The target is a stress responsive alpha/beta barrel protein from Actinomycetes. Its binding site is a mostly helical surface that mixes hydrophobic and charged side chains, bordered by strand and loop residues.

Target sequence: MIVHTLLYKFPESAAKAEVDEFFSAMRKVAMGTGLVHRFDLKPHLALPADQGARGLTAATIVQFSTENLAALQKFSELPEVFDFITDWKARLDFEAAYANHEALDV

The starting design is a 65-residue minibinder that meets this site with two helices and a C-terminal loop.

Starting sequence: SVEMIKEMNAEYIEVMRPLFKKLKRLEKEDLEAAERLEEIMNKMREPHRSVMFYLMKKNGVWFLS

Modelled complex:
């Protein structure tokens, strides 16, 4: 099981309702591919220490999982995924970072 | 190159961004006009994706974020 973890940052001009629409649409597209097993999303929990962060802080973390790396690669090659990312990047002008990793041991 | 492919997608995004702002405004003011603009925007998407997929496949580049 491979996890794709995303960290999103939105400009101040991005309306909360449109950000919520973005993540609702992302869940639908990702789960609709049939390649994604789980889709989890959580907001950043703010701390006073964030004011001194030397790196970036994100607004939202998203995690979804695929059976293996080949499935994640196949996901990246889907036209509906490309269209979703490109259109919403134009709408919200968000920044994202991601990592592909193994599921945590539990 | 990877940089050229990223730049080409960014250029498309910069063209589309003001159109999405106009679409959002029209959705509140005149739904028929919004639908007409969205149809035009949809026609722009497929040619861009087609060129990008050719370049991405040829160069082994993919977008996942």
């Amino acid at each position: 099981m491979i996890v794709h973890t995303l960290l999103y940052k939105f400009p101040e001009s991005a309306a909360k309702a449109e950000v919520d629409e973005f993540f609702s649409a992302m869940r639908k597209v990702a789960m609709g591919t049939g390649l994604v097993h789980r889709f989890d999303l959580k907001p950043h929990l703010a701390l006073p220490a964030d004011q001194g962060a030397r790196g970036l802080t994100a607004a939202t973390i998203v995690q979804f999982s695929t059976e293996n790396l080949a499935a994640l690669q196949k996901f990246s090659e889907l036209p509906e995924v490309f269209d979703f990312i490109t259109d919403w990047k134009a709408r919200l002008d968000f920044e994202a970072a991601y990592a592909n990793h193994e599921a945590l041991d539990v | 190159s990877v940089e050229m492919i990223k730049e080409m997608n960014a250029e498309y995004i910069e063209v589309m961004r003001p159109l999405f702002k106009k679409l959002k405004r029209l959705e509140k003011e005149d739904l028929e006009a919004a639908e007409r603009l969205e149809e035009i925007m949809n026609k722009m998407r497929e040619p861009h994706r087609s060129v990008m997929f050719y370049l991405m496949k040829k160069n082994g580049v993919w977008f996942l974020s």

All structures and effects described here are predictions from computer models, untested in the laboratory. Each mutant is made from, and compared with, the best design so far, called the template.

## Mutant 1: N9L and F20R

What happens when N9L and F20R enter the binder's first helix? Predicted affinity holds about level, and neither is kept. Leu9 rests against the target's Phe82, as Asn9 does. Phe20 lies against the target's Asp87, Ala90 and Arg91, whereas Arg20 touches only Arg91, bringing like charges together. The binder's Ile13 and Phe63 also lose contact with the target's Thr86 and Phe82, respectively. These losses leave the level result unexplained.

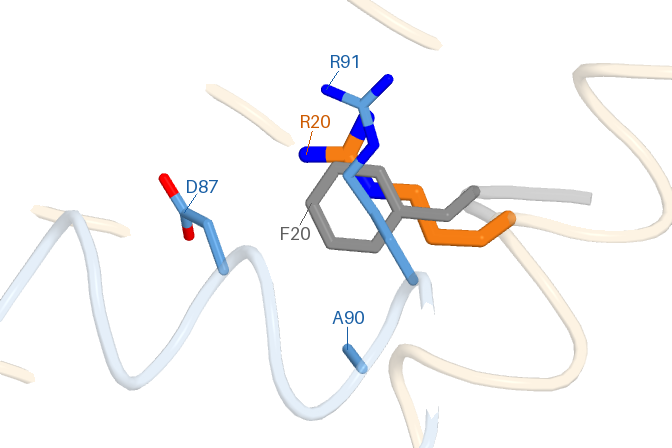
F20R, with the old side chain in gray, the new one in orange and target residues Asp87, Ala90 and Arg91 in blue. These views use one predicted model apiece and draw its polar contacts as dashes; the description keeps to bonds found in a majority of the models.

## Mutant 2: R45E

What does the charge reversal R45E do in the second helix? It is predicted to diminish binding sharply. The binder's Arg45 sits against the target's Asp83 and Asp87, forming a salt bridge with the latter. The mutant cannot be placed reliably on the target, plausibly because these aspartates repel glutamate.

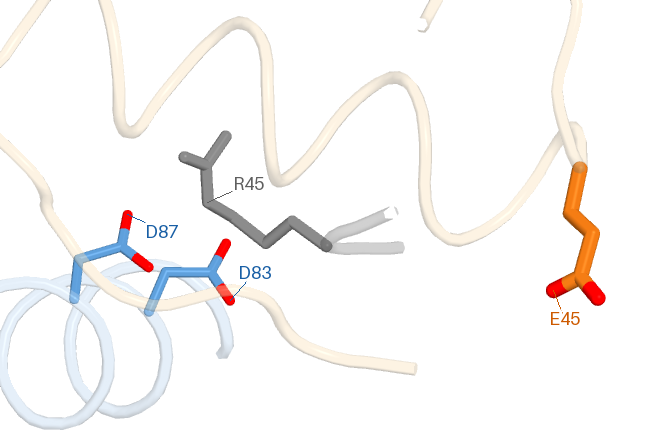
R45E, overlaid on the template's pose, with target residues Asp83 and Asp87.

## Mutant 3: K28G and S65Q

How does the binder fare with K28G in the first helix and S65Q at the C-terminus? Predicted affinity falls steeply, and no dependable binding arrangement emerges. In the template, Lys28 has no lasting target contact, while Ser65 touches the target's Tyr98. Glycine may destabilize the helix, but this pair cannot show which mutation is responsible.

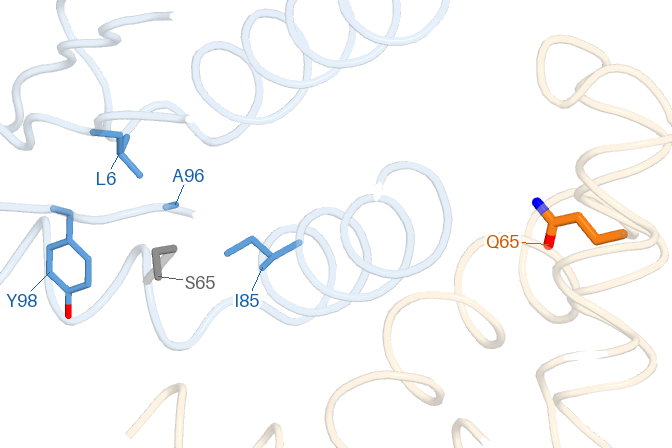
S65Q, overlaid on the template's pose, with target residues Leu6, Ile85, Ala96 and Tyr98.

## Mutant 4: S65M

What comes of ending the binder with S65M? The predicted effect is neutral, so serine stays. Met65 exchanges serine's contact with the target's Tyr98 for a hydrophobic cluster of target residues: Met26, Phe75, Val81, Phe84 and Ile85. Broader contact alone need not raise predicted affinity.

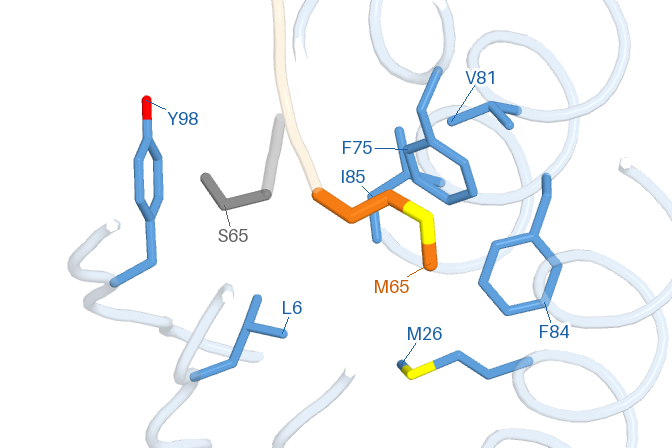
S65M among target residues Met26, Phe75, Val81, Phe84, Ile85 and Tyr98.

## Mutant 5: I13S

How does I13S, in the first helix, affect the design? The predicted effect is strongly negative. The binder's Ile13 nestles against the target's Thr86, Lys89 and Ala90, and with serine the binder's placement becomes uncertain. A small polar side chain probably cannot cover the nonpolar parts of those residues.

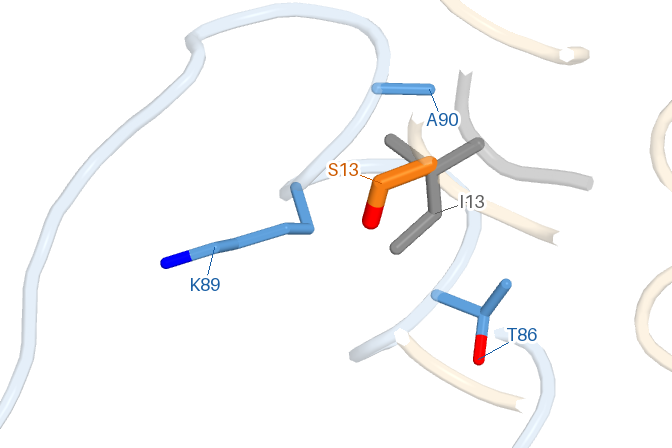
I13S, overlaid on the template's pose, with target residues Thr86, Lys89 and Ala90.

## Mutant 6: R49T

What follows from R49T in the second helix? Predicted affinity falls far below the template's. The binder's Arg49 stretches across the target's Pro79, Phe82 and Asp83 and forms a salt bridge with that aspartate, while the mutant yields no convincing complex. Threonine is short and branches near the backbone, so it may both lack reach and suit the helix poorly.

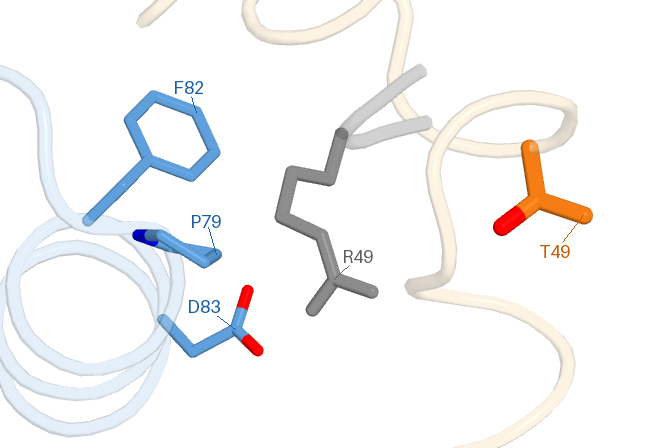
R49T, overlaid on the template's pose, with target residues Pro79, Phe82 and Asp83.

## Mutant 7: F53M

What does F53M do, one turn further along the second helix? It is predicted to boost binding, and this mutant becomes the template. Met53 retains phenylalanine's contacts with the target's Pro79 and Phe82 but leaves Glu77. The binder's Asn9 gains a hydrogen bond to the target's Thr86, while the binder's Arg17 loses one to the target backbone at Lys89. Flexible methionine may let the helices settle more comfortably.

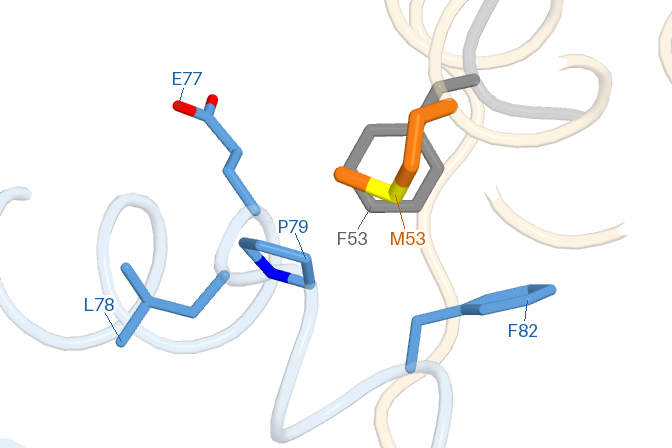
F53M beside target residues Glu77, Leu78, Pro79 and Phe82.

## Mutant 8: W62K

How does the design respond to W62K in the terminal loop? Predicted affinity falls sharply. The binder's Trp62 lies against the target's Ser76 and Glu77, whereas lysine touches Gln73 instead. Elsewhere, the binder regains its hydrogen bond to the target's Lys89, but its Asn9 and Ile13 lose interactions with the target's Thr86, and its Phe63 leaves the target's Phe82. The broad ring may help seat the loop.

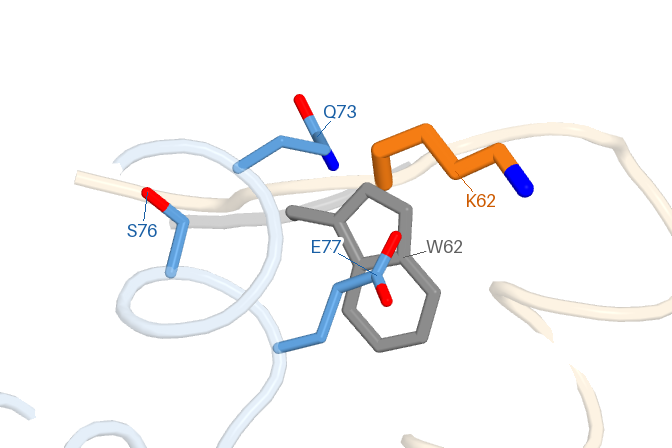
W62K near target residues Gln73, Ser76 and Glu77.

## Mutant 9: R17Q

What happens when R17Q removes a charge from the first helix? Predicted binding is essentially unchanged, and the template stands. The binder's Arg17 forms a salt bridge with the target's Asp93, while Gln17 rests on the target's Ala90. That bridge therefore appears dispensable.

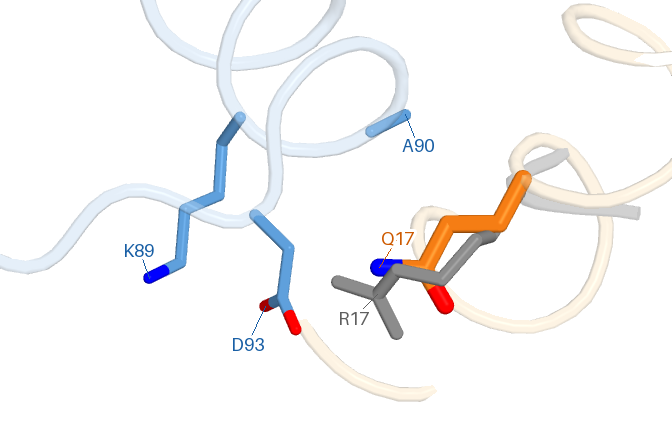
R17Q with target residues Lys89, Ala90 and Asp93.

## Mutant 10: K24H and R49L

What do K24H in the first helix and R49L in the second do together? Predicted affinity hardly moves, and neither is adopted. His24 replaces a salt bridge to the target's Glu18 with a hydrogen bond. Leu49 still touches the target's Phe82 and Asp83, without the Pro79 contact or salt bridge. Some other contacts lapse, including that of the binder's His48 with the target's Phe82. Set beside R49T, this suggests that packing and helix compatibility matter more than charge at position 49, though K24H clouds the comparison.

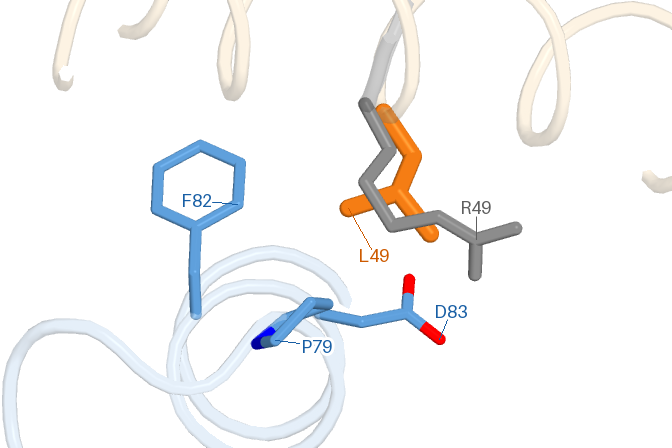
R49L beside target residues Pro79, Phe82 and Asp83.

## Mutant 11: A10E and L31K

What results from A10E in the first helix with L31K in the second? The predicted effect is positive, and both join the template. Neither position touches the target consistently, before or after, so contacts do not explain the gain. Charged side chains may suit the binder's exposed surface, but neither mutation can be credited alone.

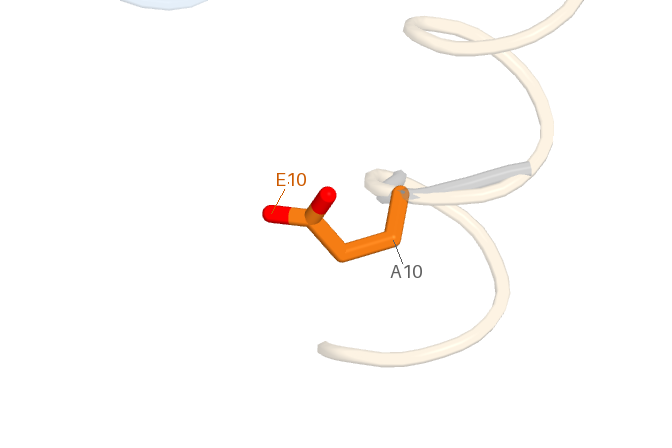
A10E, with no target residue near enough to be drawn.

## Mutant 12: W62S

How does the small side chain of W62S fare in the loop? It is predicted to diminish binding. In this template, Trp62 touches the target's Gln73, Ser76 and Glu77. Ser62 forms hydrogen bonds with the first two but packs against Ser76 only. The new bonds apparently cannot replace tryptophan's broad surface, which lysine also lacks.

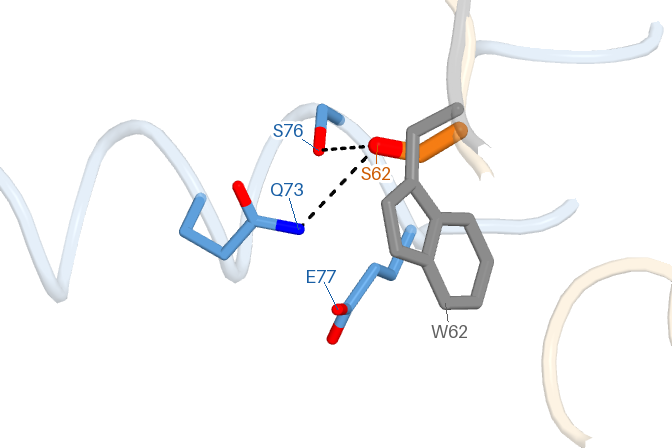
W62S with target residues Gln73, Ser76 and Glu77.

## Mutant 13: S65D

What does the added negative charge of S65D do at the binder's tip? Predicted affinity stays about the same, and the mutation is set aside. Like serine, Asp65 touches the target's Tyr98. Together with S65M, this points to a fairly tolerant position.

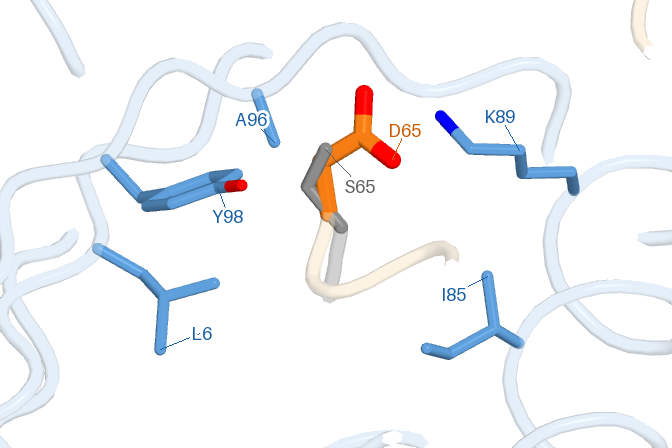
S65D among target residues Leu6, Ile85, Lys89, Ala96 and Tyr98.

## Mutant 14: I13L

What happens when I13L swaps one isomer for another in the first helix? Predicted affinity falls a long way. Leu13 touches the same target residues as isoleucine, Thr86, Lys89 and Ala90, but the binder's Asn9 loses both its contact with the target's Phe82 and its hydrogen bond to Thr86. Since serine also fares badly, isoleucine's particular shape seems to matter beyond its hydrophobicity.

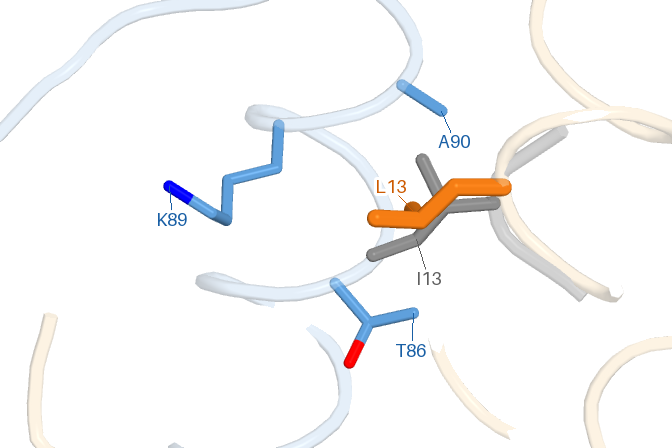
I13L against target residues Thr86, Lys89 and Ala90.

## Mutant 15: P47S

What is the effect of P47S within the second helix? Predicted affinity rises, and the mutation is carried into the template. Neither proline nor serine makes lasting contact with the target, but the binder's Tyr12 gains a hydrogen bond to the target's Asp87. Proline interrupts a helix's backbone hydrogen bonding, so replacing it may adjust how the helices meet the site.

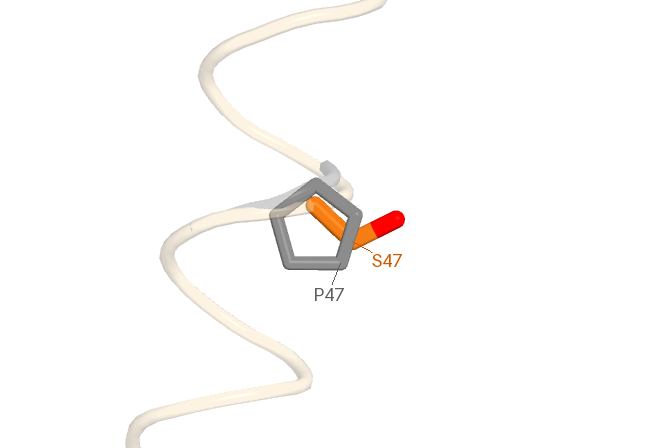
P47S, with no target residue close enough to show.

## Mutant 16: F20E

How does F20E in the first helix change things? It is predicted to diminish binding greatly. Glu20 keeps contact with the target's Ala90 and Arg91 but not Asp87. The binder's Tyr12 loses its new hydrogen bond, and its Arg45 no longer packs against the target's Asp83 and Asp87. Repulsion between glutamate and Asp87 is a plausible cause.

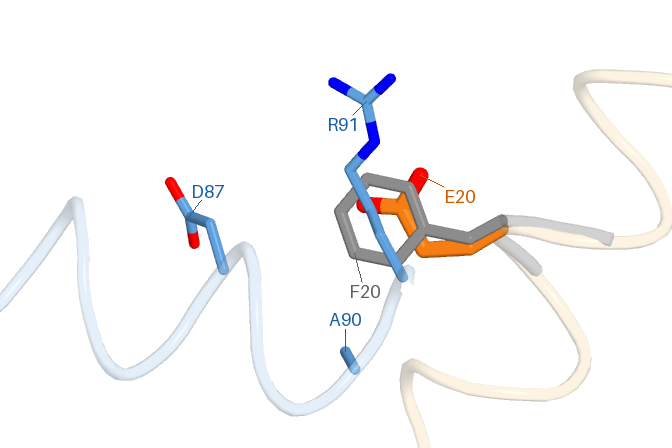
F20E near target residues Asp87, Ala90 and Arg91.

## Mutant 17: F20L and K24R

What do F20L and K24R do to the first helix's interface? Their predicted effect is negative. Arg24 preserves the salt bridge with the target's Glu18. Leu20 reaches the target's Ala90 and Arg91 but misses Asp87. The binder also loses Tyr12's hydrogen bond and Arg17's contact with the target's Ala90. Leucine may be too short, although the two mutations cannot be separated here.

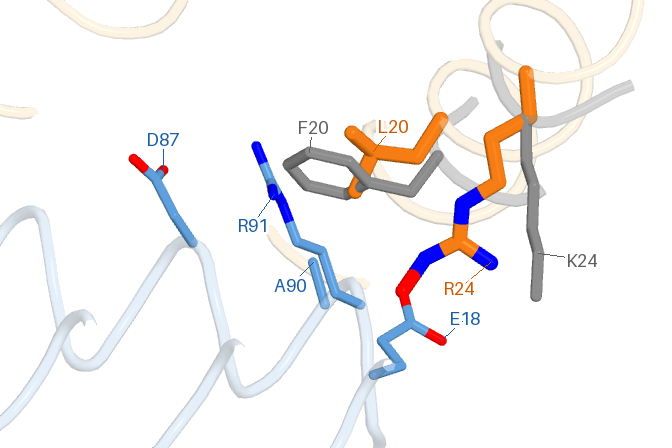
F20L and K24R with target residues Glu18, Asp87, Ala90 and Arg91.

## Mutant 18: F63T

What comes of F63T in the terminal loop? Predicted affinity falls steeply. The binder's Phe63 rests against the target's Phe82, whereas Thr63 only grazes that ring and the target's Ser76. On the binder, Trp62 loses its Ser76 contact, Leu64 its backbone hydrogen bond with the target's His4, and Asn9 its hydrogen bond to the target's Thr86. The aromatic contact probably helps anchor the whole loop.

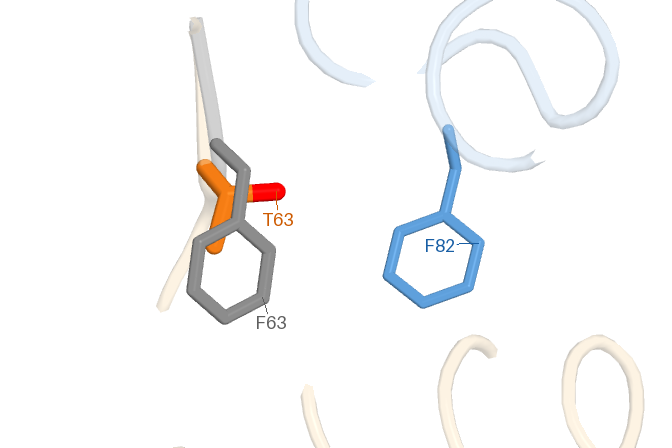
F63T beside target residue Phe82.

## The resulting design

The best design overall is mutant 15, which carries A10E, L31K, P47S and F53M. Its predicted binding is far better than the starting design's, and its interface is modelled with confidence.

Final sequence: SVEMIKEMNEEYIEVMRPLFKKLKRLEKEDKEAAERLEEIMNKMRESHRSVMMYLMKKNGVWFLS

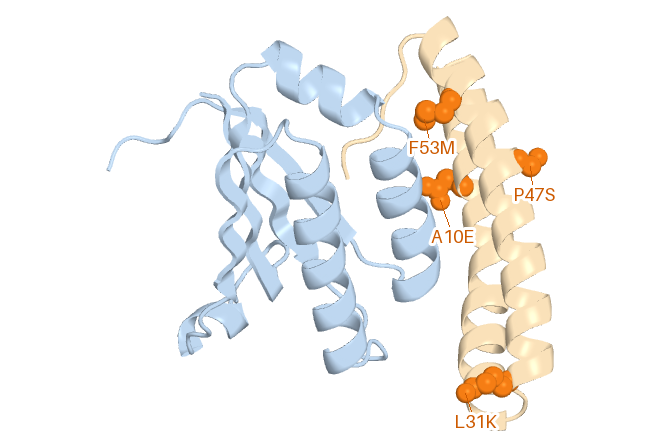
The final complex, with the target in pale blue, the binder in pale orange and the side chains changed by A10E, L31K, P47S and F53M as orange spheres.

The predictions favor a binder that surrounds the target's Phe82, here using Asn9, His48, Arg49, Met52, Met53, Met56 and Phe63, with methionine preferred over phenylalanine at 53. They also favor isoleucine at binder position 13, a large side chain such as phenylalanine at 20, and arginine at 45 facing the target's Asp83 and Asp87. Position 49 appears to need a helix-friendly side chain with enough reach. In the binder's loop, aromatic Trp62 and Phe63 are preferred, next to Leu64, which touches the target's His4, Leu72, Phe75, Ser76 and Tyr98.

Binder positions 17 and 65 allow some variety, and positions outside the interface deserve attention, since most of the retained mutations lie there. The predictions argue against acidic residues at 20 or 45, threonine at 49, smaller non-aromatic residues at 62 or 63, and even a subtle change of shape at 13.